The target is Rof, a transcriptional antiterminator from Pseudomonadota.

Target sequence: MYYLTMTVPYKPIACSLHDEYEIAIMQKGHLTIKWLDDSGVSHSDKVLPKDILVKDGEEFLIANSGDSKEVKIRLDKITILE

Starting nanobody, numbered sequentially along the chain: QVQLQESGGGLVQAGDSLRLSCAASGRTFSIIPMGWFRQAPGKEREFVAASRRGTRYADSVKGRFTISRNNAKNTVYLQMNSLKPEDTAVYYCVAQRLVYDSSRPYYSLTQYWGQGTQVTVSS

This is the structural model for those sequences.
């Protein structure tokens, strides 16, 4: 038995939210976020955003998690917590 | 490619004001995030203020510093009021753009930094 990976089309986020990520990267500020990984598992952590990547029309946040591991998260899979 | 040039630094007394300027040149097609960082001797570079659609400030400067911009001149300003000795630092202008690299076929952020301008606040 194999599992089909359901690829959800990227839904661009609001421009104001995109600005929040860009400014957080510029200011080297931490964000507390919740996100779904590629396996559909939910994570919540305080991360240090490092970059935004745009490839094939999809946009990703590159961030360091609390254990200093780099995570790559599609922007439409992130919820900013307070 | 963006080049940044800061100006307006100097030596002042506590309580004085200064206005820093940062002129951007090169390929600036739209309003991009721009801001200011500072670095005191022996300390890491720290965020001061940023501007694009809105503004952001470090807690230590809120109410005293104001970032503004003149898009016709591609220039951002930092008005620094009620200066304190702890504001002494080299102040750096920064700009940030999504840049396409054809060898890595995707966009990513690139930061551009000025050379810095010294601000010294004597007590």
């Amino acid at each position: 038995m194999y599992y089909l990976t359901m690829t959800v089309p990227y839904k661009p986020i609001a421009c104001s939210l995109h600005d929040e990520y860009e400014i957080a990267i510029m200011q080297k500020g931490h964000l507390t976020i919740k996100w779904l990984d590629d396996s559909g598992v939910s994570h919540s952590d305080k991360v240090l955003p490092k970059d935004i990547l745009v490839k094939d029309g999809e946009e990703f946040l590159i961030a360091n998690s609390g254990d200093s591991k780099e995570v790559k998260i599609r922007l439409d899979k992130i919820t900013i917590l307070e | 490619q963006v080049q940044l040039q800061e100006s307006g630094g100097g030596l002042v007394q506590a309580g004085d004001s200064l206005r820093l300027s940062c002129a951007a040149s090169g390929r600036t097609f739209s309003i991009i995030p721009m801001g200011w960082f500072r670095q005191a001797p022996g300390k890491e570079r720290e965020f001061v203020a940023a501007s694009r659609r809105g503004t952001r400030y470090a807690d230590s400067v809120k109410g005293r510093f104001t970032i503004s911009r003149n898009n016709a001149k591609n220039t951002v300003y930092l008005q620094m009021n009620s200066l304190k000795p702890e504001d002494t630092a080299v102040y750096y202008c920064v700009a940030q753009r999504l840049v396409y690299d054809s060898s890595r076929p995707y966009y990513s952020l690139t930061q551009y930094w000025g050379q810095g301008t010294q601000v010294t606040v004597s007590s």

All structures and outcomes below are model predictions, and none has been checked by experiment.

## Design 1

With Arg53 to Gln and Tyr107 to Ile, the design scores far below the template (the best design so far, initially the starting nanobody). In CDR2, Arg53 forms a salt bridge with target Asp19, which neutral Gln cannot reproduce. In CDR3, Tyr107 lies against target Val54, and their backbones hydrogen-bond. The variant cannot be placed reliably, and either change could be responsible.

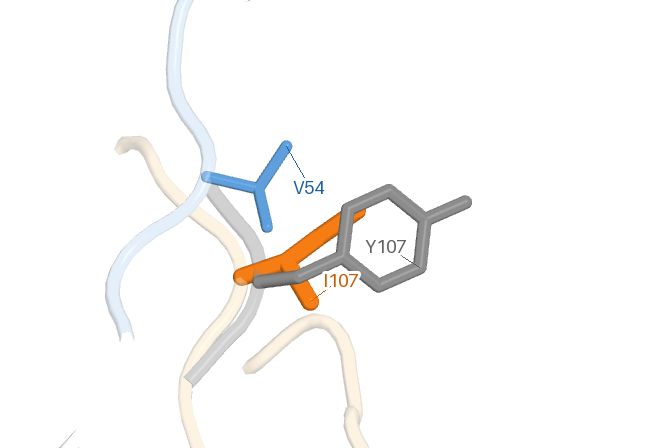
Tyr107 to Ile beside target Val54, with the old side chain gray, the new one orange and target residues blue. Here and below, any dashes link polar atoms that lie close in one sampled model; the text counts only contacts that most of the models share.

## Design 2

Arg56 to Tyr with Ser108 to Lys scores about level with the template, which is kept. Tyr56 in CDR2 rests on target Ile23, as Arg did. Ser108 in CDR3 only grazes the target's strand, whereas Lys reaches target Asp51, but the added contact brings no net gain.

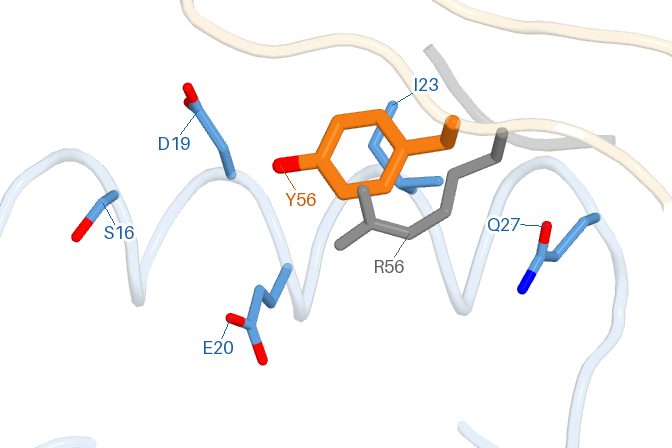
Arg56 to Tyr near target Asp19, Glu20, Ile23 and Gln27.

## Design 3

Changing Gln96 to Glu and Ser108 to Ala gives a design scoring far below the template, with no dependable pose. Gln96 in CDR3 contacts target Met26 and hydrogen-bonds to the backbone of target Glu22. Glu lacks the amide donor and brings negative charge to an acidic helix, a plausible cause, although Ala108 may contribute.

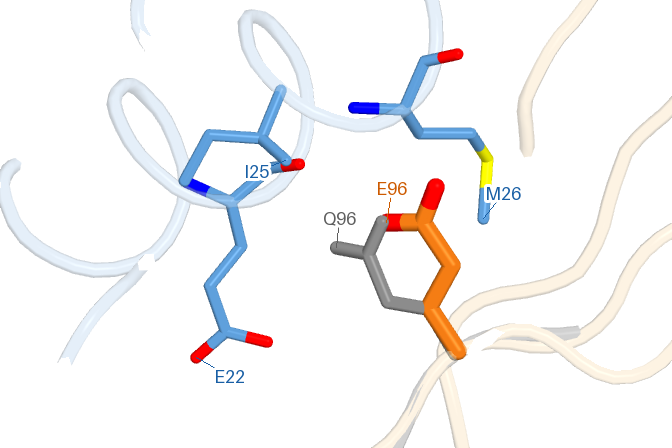
Gln96 to Glu, overlaid on the template's pose, with target Glu22, Ile25 and Met26.

## Design 4

The pair Tyr106 to Phe and Ser108 to Asp scores far below the template. Tyr106 in CDR3 lies against target Leu53 and Lys55, and Phe keeps its ring but drops the hydroxyl. Asp108 may be repelled by target Asp51, though the variant's placement is too uncertain to confirm this.

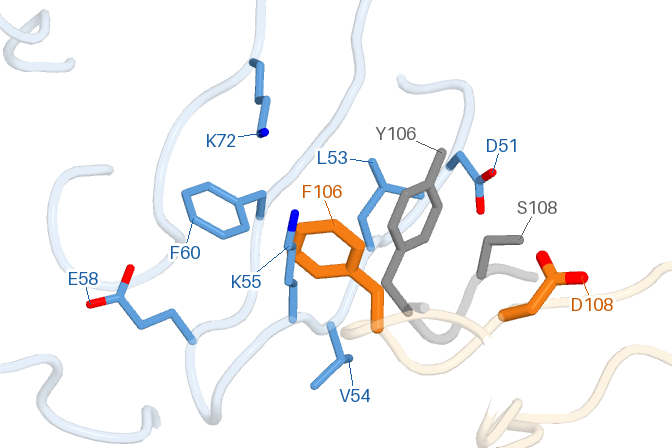
Tyr106 to Phe and Ser108 to Asp, overlaid on the template's pose, near target Asp51, Leu53 and Lys55.

## Design 5

Tyr107 to Trp and Leu109 to Gln together score far below the template. Leu109 in CDR3 nestles against target Ile25, Asp51 and Ile52, and its backbone hydrogen-bonds to Asp51. Polar Gln probably suits this partly hydrophobic site poorly, while Trp adds bulk beside target Val54. No reliable complex emerges.

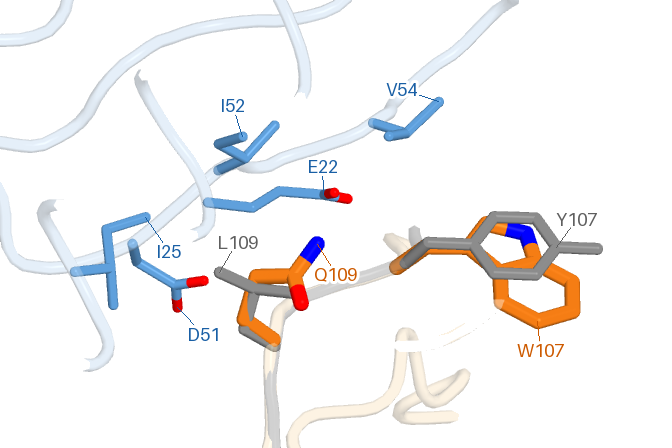
Leu109 to Gln and Tyr107 to Trp with target Ile25, Asp51, Ile52 and Val54.

## Design 6

Combining Gln96 to Gly with Leu109 to Ile, this design scores far below the template and has no well-defined pose. Gly removes the side chain that reaches target Glu22 and Met26. Ile stays hydrophobic but branches nearer the backbone, which may alter the fit against target Ile25.

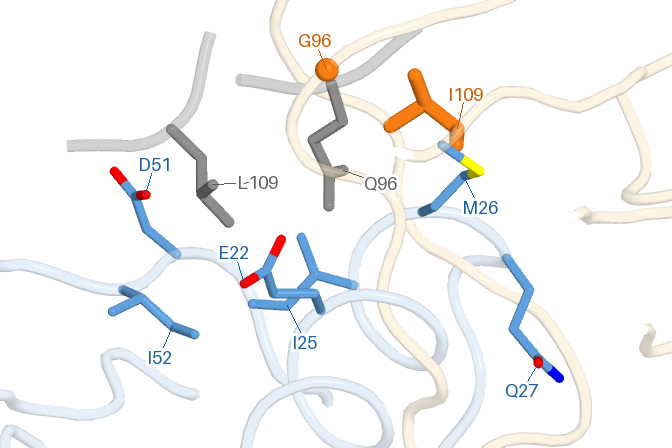
Leu109 to Ile and Gln96 to Gly, overlaid on the template's pose, with target Glu22, Ile25, Met26 and Ile52.

## Design 7

After Gln96 to Glu and Tyr107 to Asp, the design scores far below the template. Glu again removes the donor to the backbone of target Glu22, and Asp replaces an aromatic ring with a charge beside hydrophobic target Val54. Both look unfavorable, but without a trustworthy pose this remains an inference.

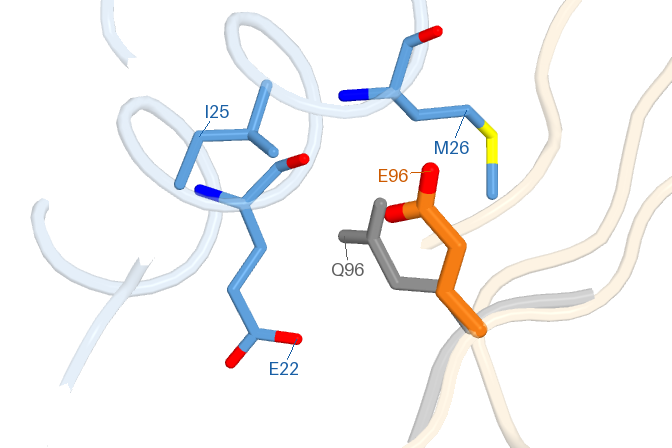
Gln96 to Glu, overlaid on the template's pose, beside target Glu22, Ile25 and Met26.

## Design 8

Pro33 to Leu with Arg52 to Ser scores above the template and replaces it, so both changes carry forward. In CDR1, Pro33 touches target Glu22, and the longer Leu also reaches target Met26. In CDR2, Ser52 trades the salt bridges of Arg with target Asp19 and Glu22 for a hydrogen bond to Asp19.

Binder neighbors shift too: Ile32 meets target Glu22, Arg56 meets target Asp19 as Arg53 withdraws from it, and Phe47 moves from target Gln27 to Ile23, which Ala50 leaves. Better hydrophobic coverage of the helix may outweigh the lost charge pairing, but neither change is tested alone.

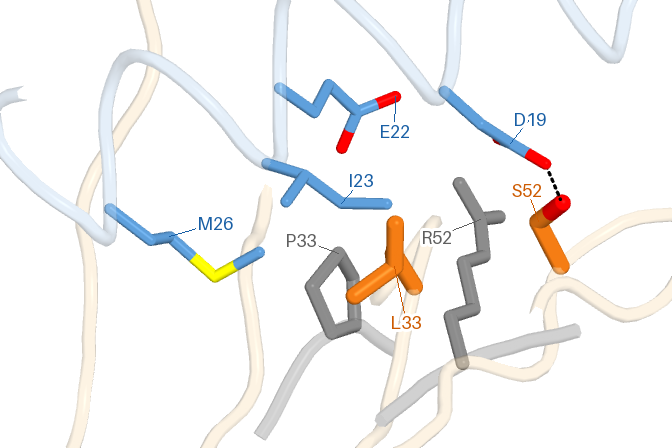
Pro33 to Leu and Arg52 to Ser with target Asp19, Glu22, Ile23 and Met26.

## Design 9

Ile32 to Val plus Ser52 to Thr scores far below the new template. The shorter Val in CDR1 hardly reaches target Glu22. Thr keeps the hydrogen bond to target Asp19 and fits closer to it, while binder Arg56 loses contact there. These modest shifts do not readily explain so large a drop.

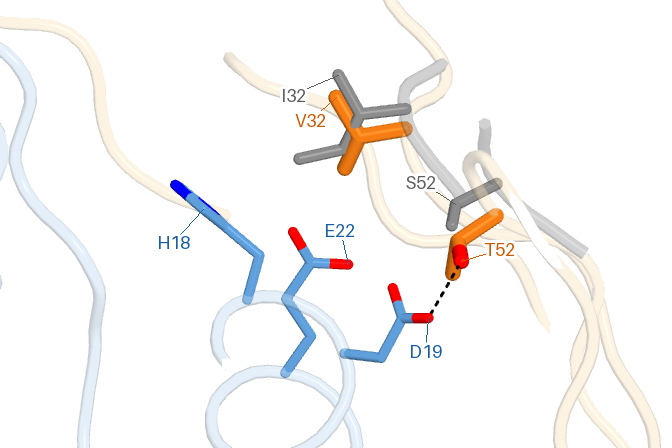
Ser52 to Thr and Ile32 to Val near target His18, Asp19 and Glu22.

## Design 10

With Leu33 to Pro and Gln96 to Lys, the design scores far below the template. Restoring Pro presumably gives up the reach to target Met26. Lys could in principle pair with target Glu22, to which Gln96 hydrogen-bonds, yet the complex cannot be modelled with confidence.

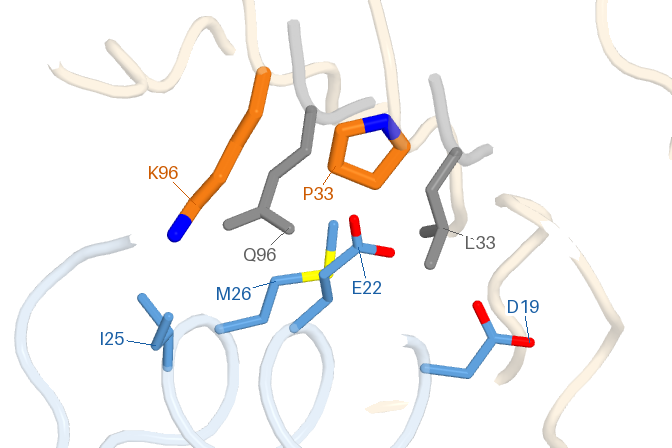
Gln96 to Lys and Leu33 to Pro with target Asp19, Glu22, Ile25 and Met26.

## Design 11

A design carrying Leu33 to Phe and Leu109 to Lys scores far below the template, and its pose is uncertain. A rigid ring may crowd the space that Leu33 fills beside target Glu22 and Met26. Lys109 offers a charge to target Asp51 but is probably a poorer partner for target Ile52.

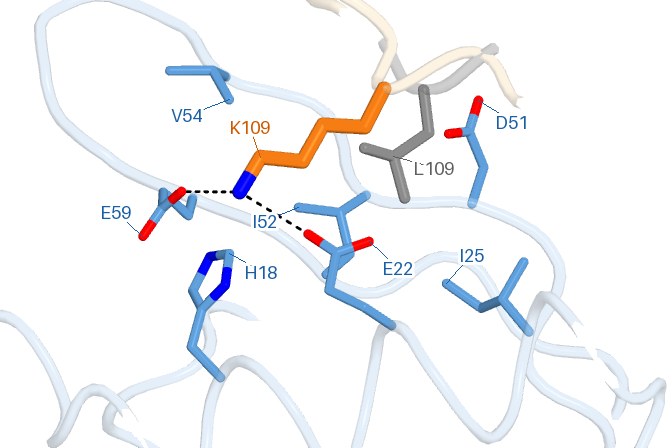
Leu109 to Lys among target Glu22, Ile25, Asp51 and Ile52.

## Design 12

Tyr106 to Trp and Leu109 to Ile leave the design scoring far below the template. Trp still lies against target Leu53 and Lys55. Ile retains the backbone bond to target Asp51 and the contact with target Ile52, but no longer packs against Asp51. Binder Gln96 also loses its hydrogen bond to target Glu22, suggesting that even conservative changes can unsettle CDR3.

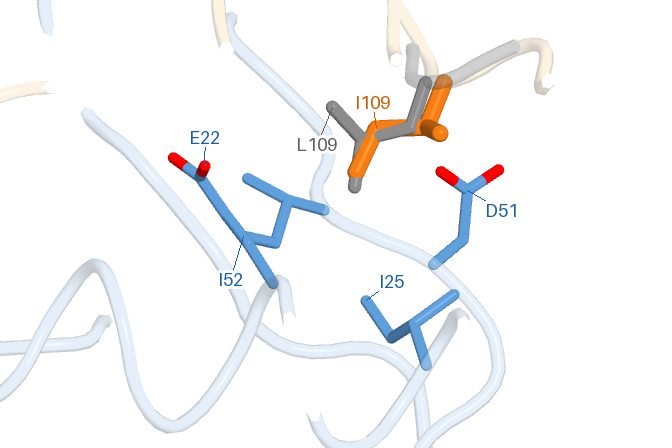
Leu109 to Ile beside target Glu22, Ile25, Asp51 and Ile52.

## Design 13

The changes Val94 to Ser and Tyr106 to Arg score below the template. Ser94 in CDR3 still touches target Met26, and Arg106 still touches target Leu53 and Lys55. Binder Leu33 loses Met26, Ala50 regains target Ile23, and the Gln96 hydrogen bond moves to the backbone of target Glu22. Thinner hydrophobic cover on Met26 and like charges near Lys55 could each be costly.

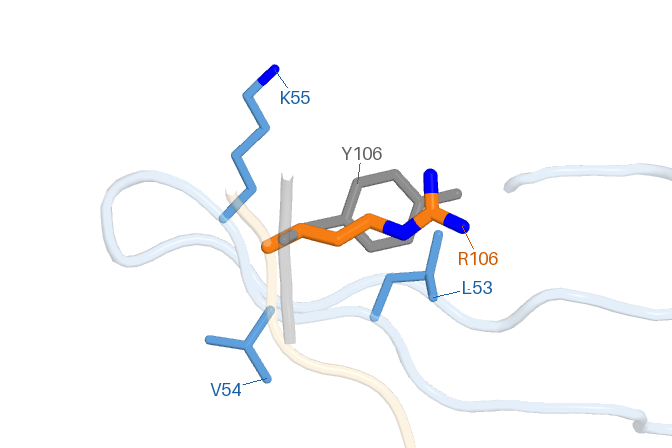
Tyr106 to Arg with target Leu53, Val54 and Lys55.

## Design 14

Arg53 to Leu together with Gln96 to Arg scores far below the template. Binder Leu53 preserves the contact with target Cys15. Arg96 stays against target Met26 and forms salt bridges with target Glu22 and Asp51, while binder Ile32 loses Glu22. The contacts do not account for the drop, and added salt bridges evidently do not guarantee a gain.

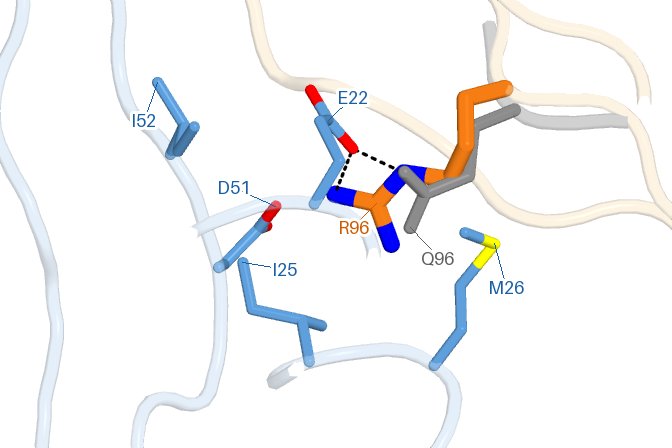
Gln96 to Arg amid target Glu22, Met26 and Asp51.

## Design 15

With Tyr107 to Leu and Ser108 to Leu, the design scores below the template. Leu107 keeps the backbone pairing with target Val54 and adds side-chain contact, while Leu108 settles against target Asp51 and Leu53. Binder Arg56 loses target Asp19. Placing a hydrophobic group beside Asp51 may be unfavorable, but the contacts give no clear cause.

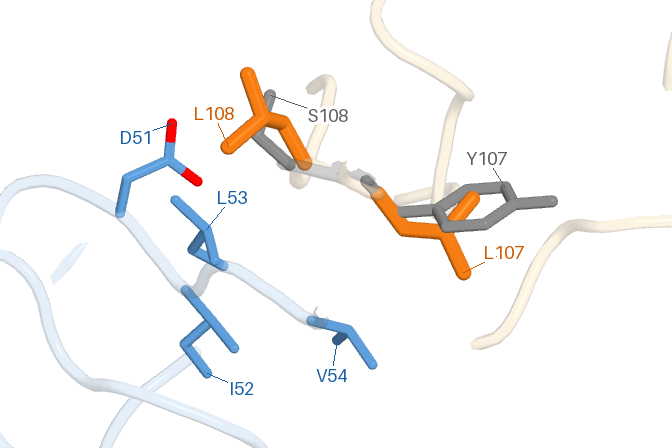
Tyr107 to Leu and Ser108 to Leu along target Asp51, Ile52, Leu53 and Val54.

## Design 16

Pairing Tyr107 to Trp with Leu109 to Tyr scores below the template. Trp keeps the backbone pairing with target Val54 and leans against it. Tyr109 gains hydrogen bonds to target His18 and Glu59 but forfeits the backbone bond to target Asp51. Binder Ile32 and Leu33 lose target Glu22, and Arg56 loses target Asp19, so the larger rings may loosen the fit on the helix.

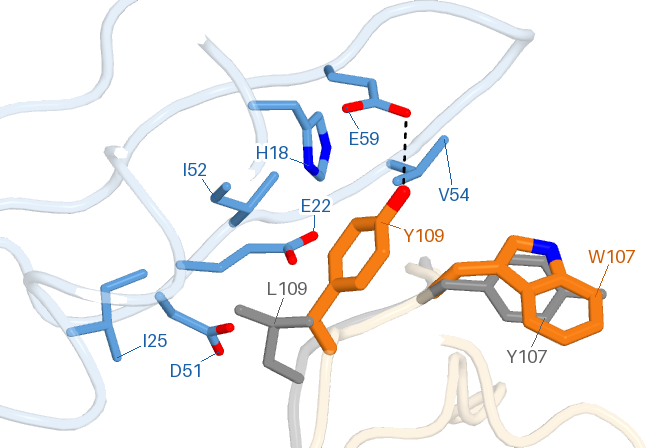
Leu109 to Tyr and Tyr107 to Trp with target His18, Asp51, Val54 and Glu59.

## Design 17

Ser52 to Lys with Pro105 to Gly scores far above the template and becomes the new one. Where Ser only hydrogen-bonds to target Asp19, the long, positive Lys forms salt bridges with both Asp19 and Glu22. Binder Arg53 recovers its salt bridge to Asp19, Leu33 gains target Ile23, and Phe47 returns from Ile23 to target Gln27. Ile32 loses Glu22, and Phe37 loses Gln27.

Position 105 in CDR3 only brushes target Lys55, before and after. Charge pairing is the more visible explanation, but Gly may help by relaxing the loop, and the effects cannot be separated.

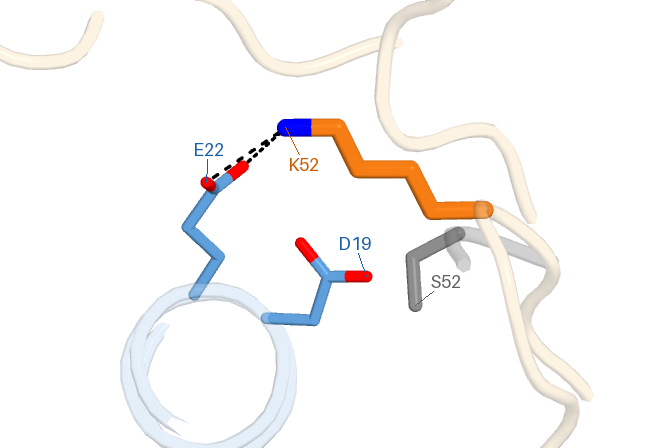
Ser52 to Lys with target Asp19 and Glu22, the previous binder overlaid on the new pose.

## Design 18

Gly105 to Tyr and Ser108 to Met yield a design that scores below the template. Despite its size, Tyr105 makes little contact with target Lys55, while Met108 comes to rest on target Asp51. Lost loop flexibility or a nonpolar group beside that acid could explain the decline.

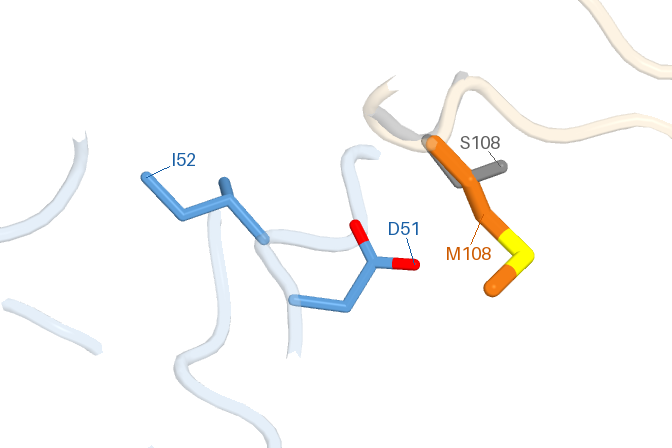
Ser108 to Met beside target Asp51 and Ile52.

## Final design

Design 17 is the best overall. It differs from the starting nanobody by Pro33 to Leu, Arg52 to Lys and Pro105 to Gly, scores far above it, and has a confidently predicted interface.

Final sequence: QVQLQESGGGLVQAGDSLRLSCAASGRTFSIILMGWFRQAPGKEREFVAASKRGTRYADSVKGRFTISRNNAKNTVYLQMNSLKPEDTAVYYCVAQRLVYDSSRGYYSLTQYWGQGTQVTVSS

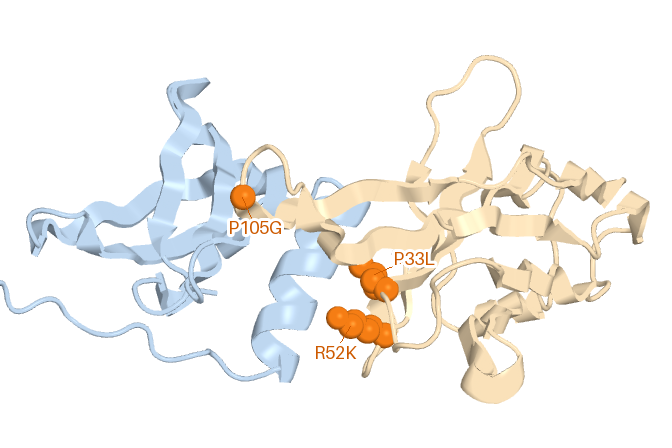
The final complex, with the target pale blue, the binder pale orange and side chains that differ from the start as orange spheres.

The predictions favor a binder that meets both the charged and hydrophobic parts of the target's helix. Long, positive CDR2 side chains suit its acids: Lys52 pairs with Asp19 and Glu22, Arg53 with Asp19, and Arg56 with Glu20, although Tyr appears tolerable at position 56. Binder Leu33 covers target Ile23 and Met26, supported by Val94 and framework Phe37 on Met26, with framework Phe47 on target Gln27. Binder position 96 appears to prefer the neutral amide of Gln, which hydrogen-bonds to the backbone of target Glu22. Designs with Glu, Gly, Lys or Arg there all score far below their templates.

Along the target's strand, the predictions favor keeping the CDR3 backbone bonds from Tyr107 to Val54 and from Leu109 to Asp51. Aromatic Tyr106 covers target Leu53 and Lys55, while Leu98 and Leu109 supply hydrophobic partners for target Ile25, Ile52 and Val54. Small residues suffice at binder positions 105 and 108. Because every change is tested in a pair, individual preferences remain inferences, but the results argue against adding acids to CDR3, replacing Gln96, Tyr106, Tyr107 or Leu109, and adding bulk merely to gain contacts.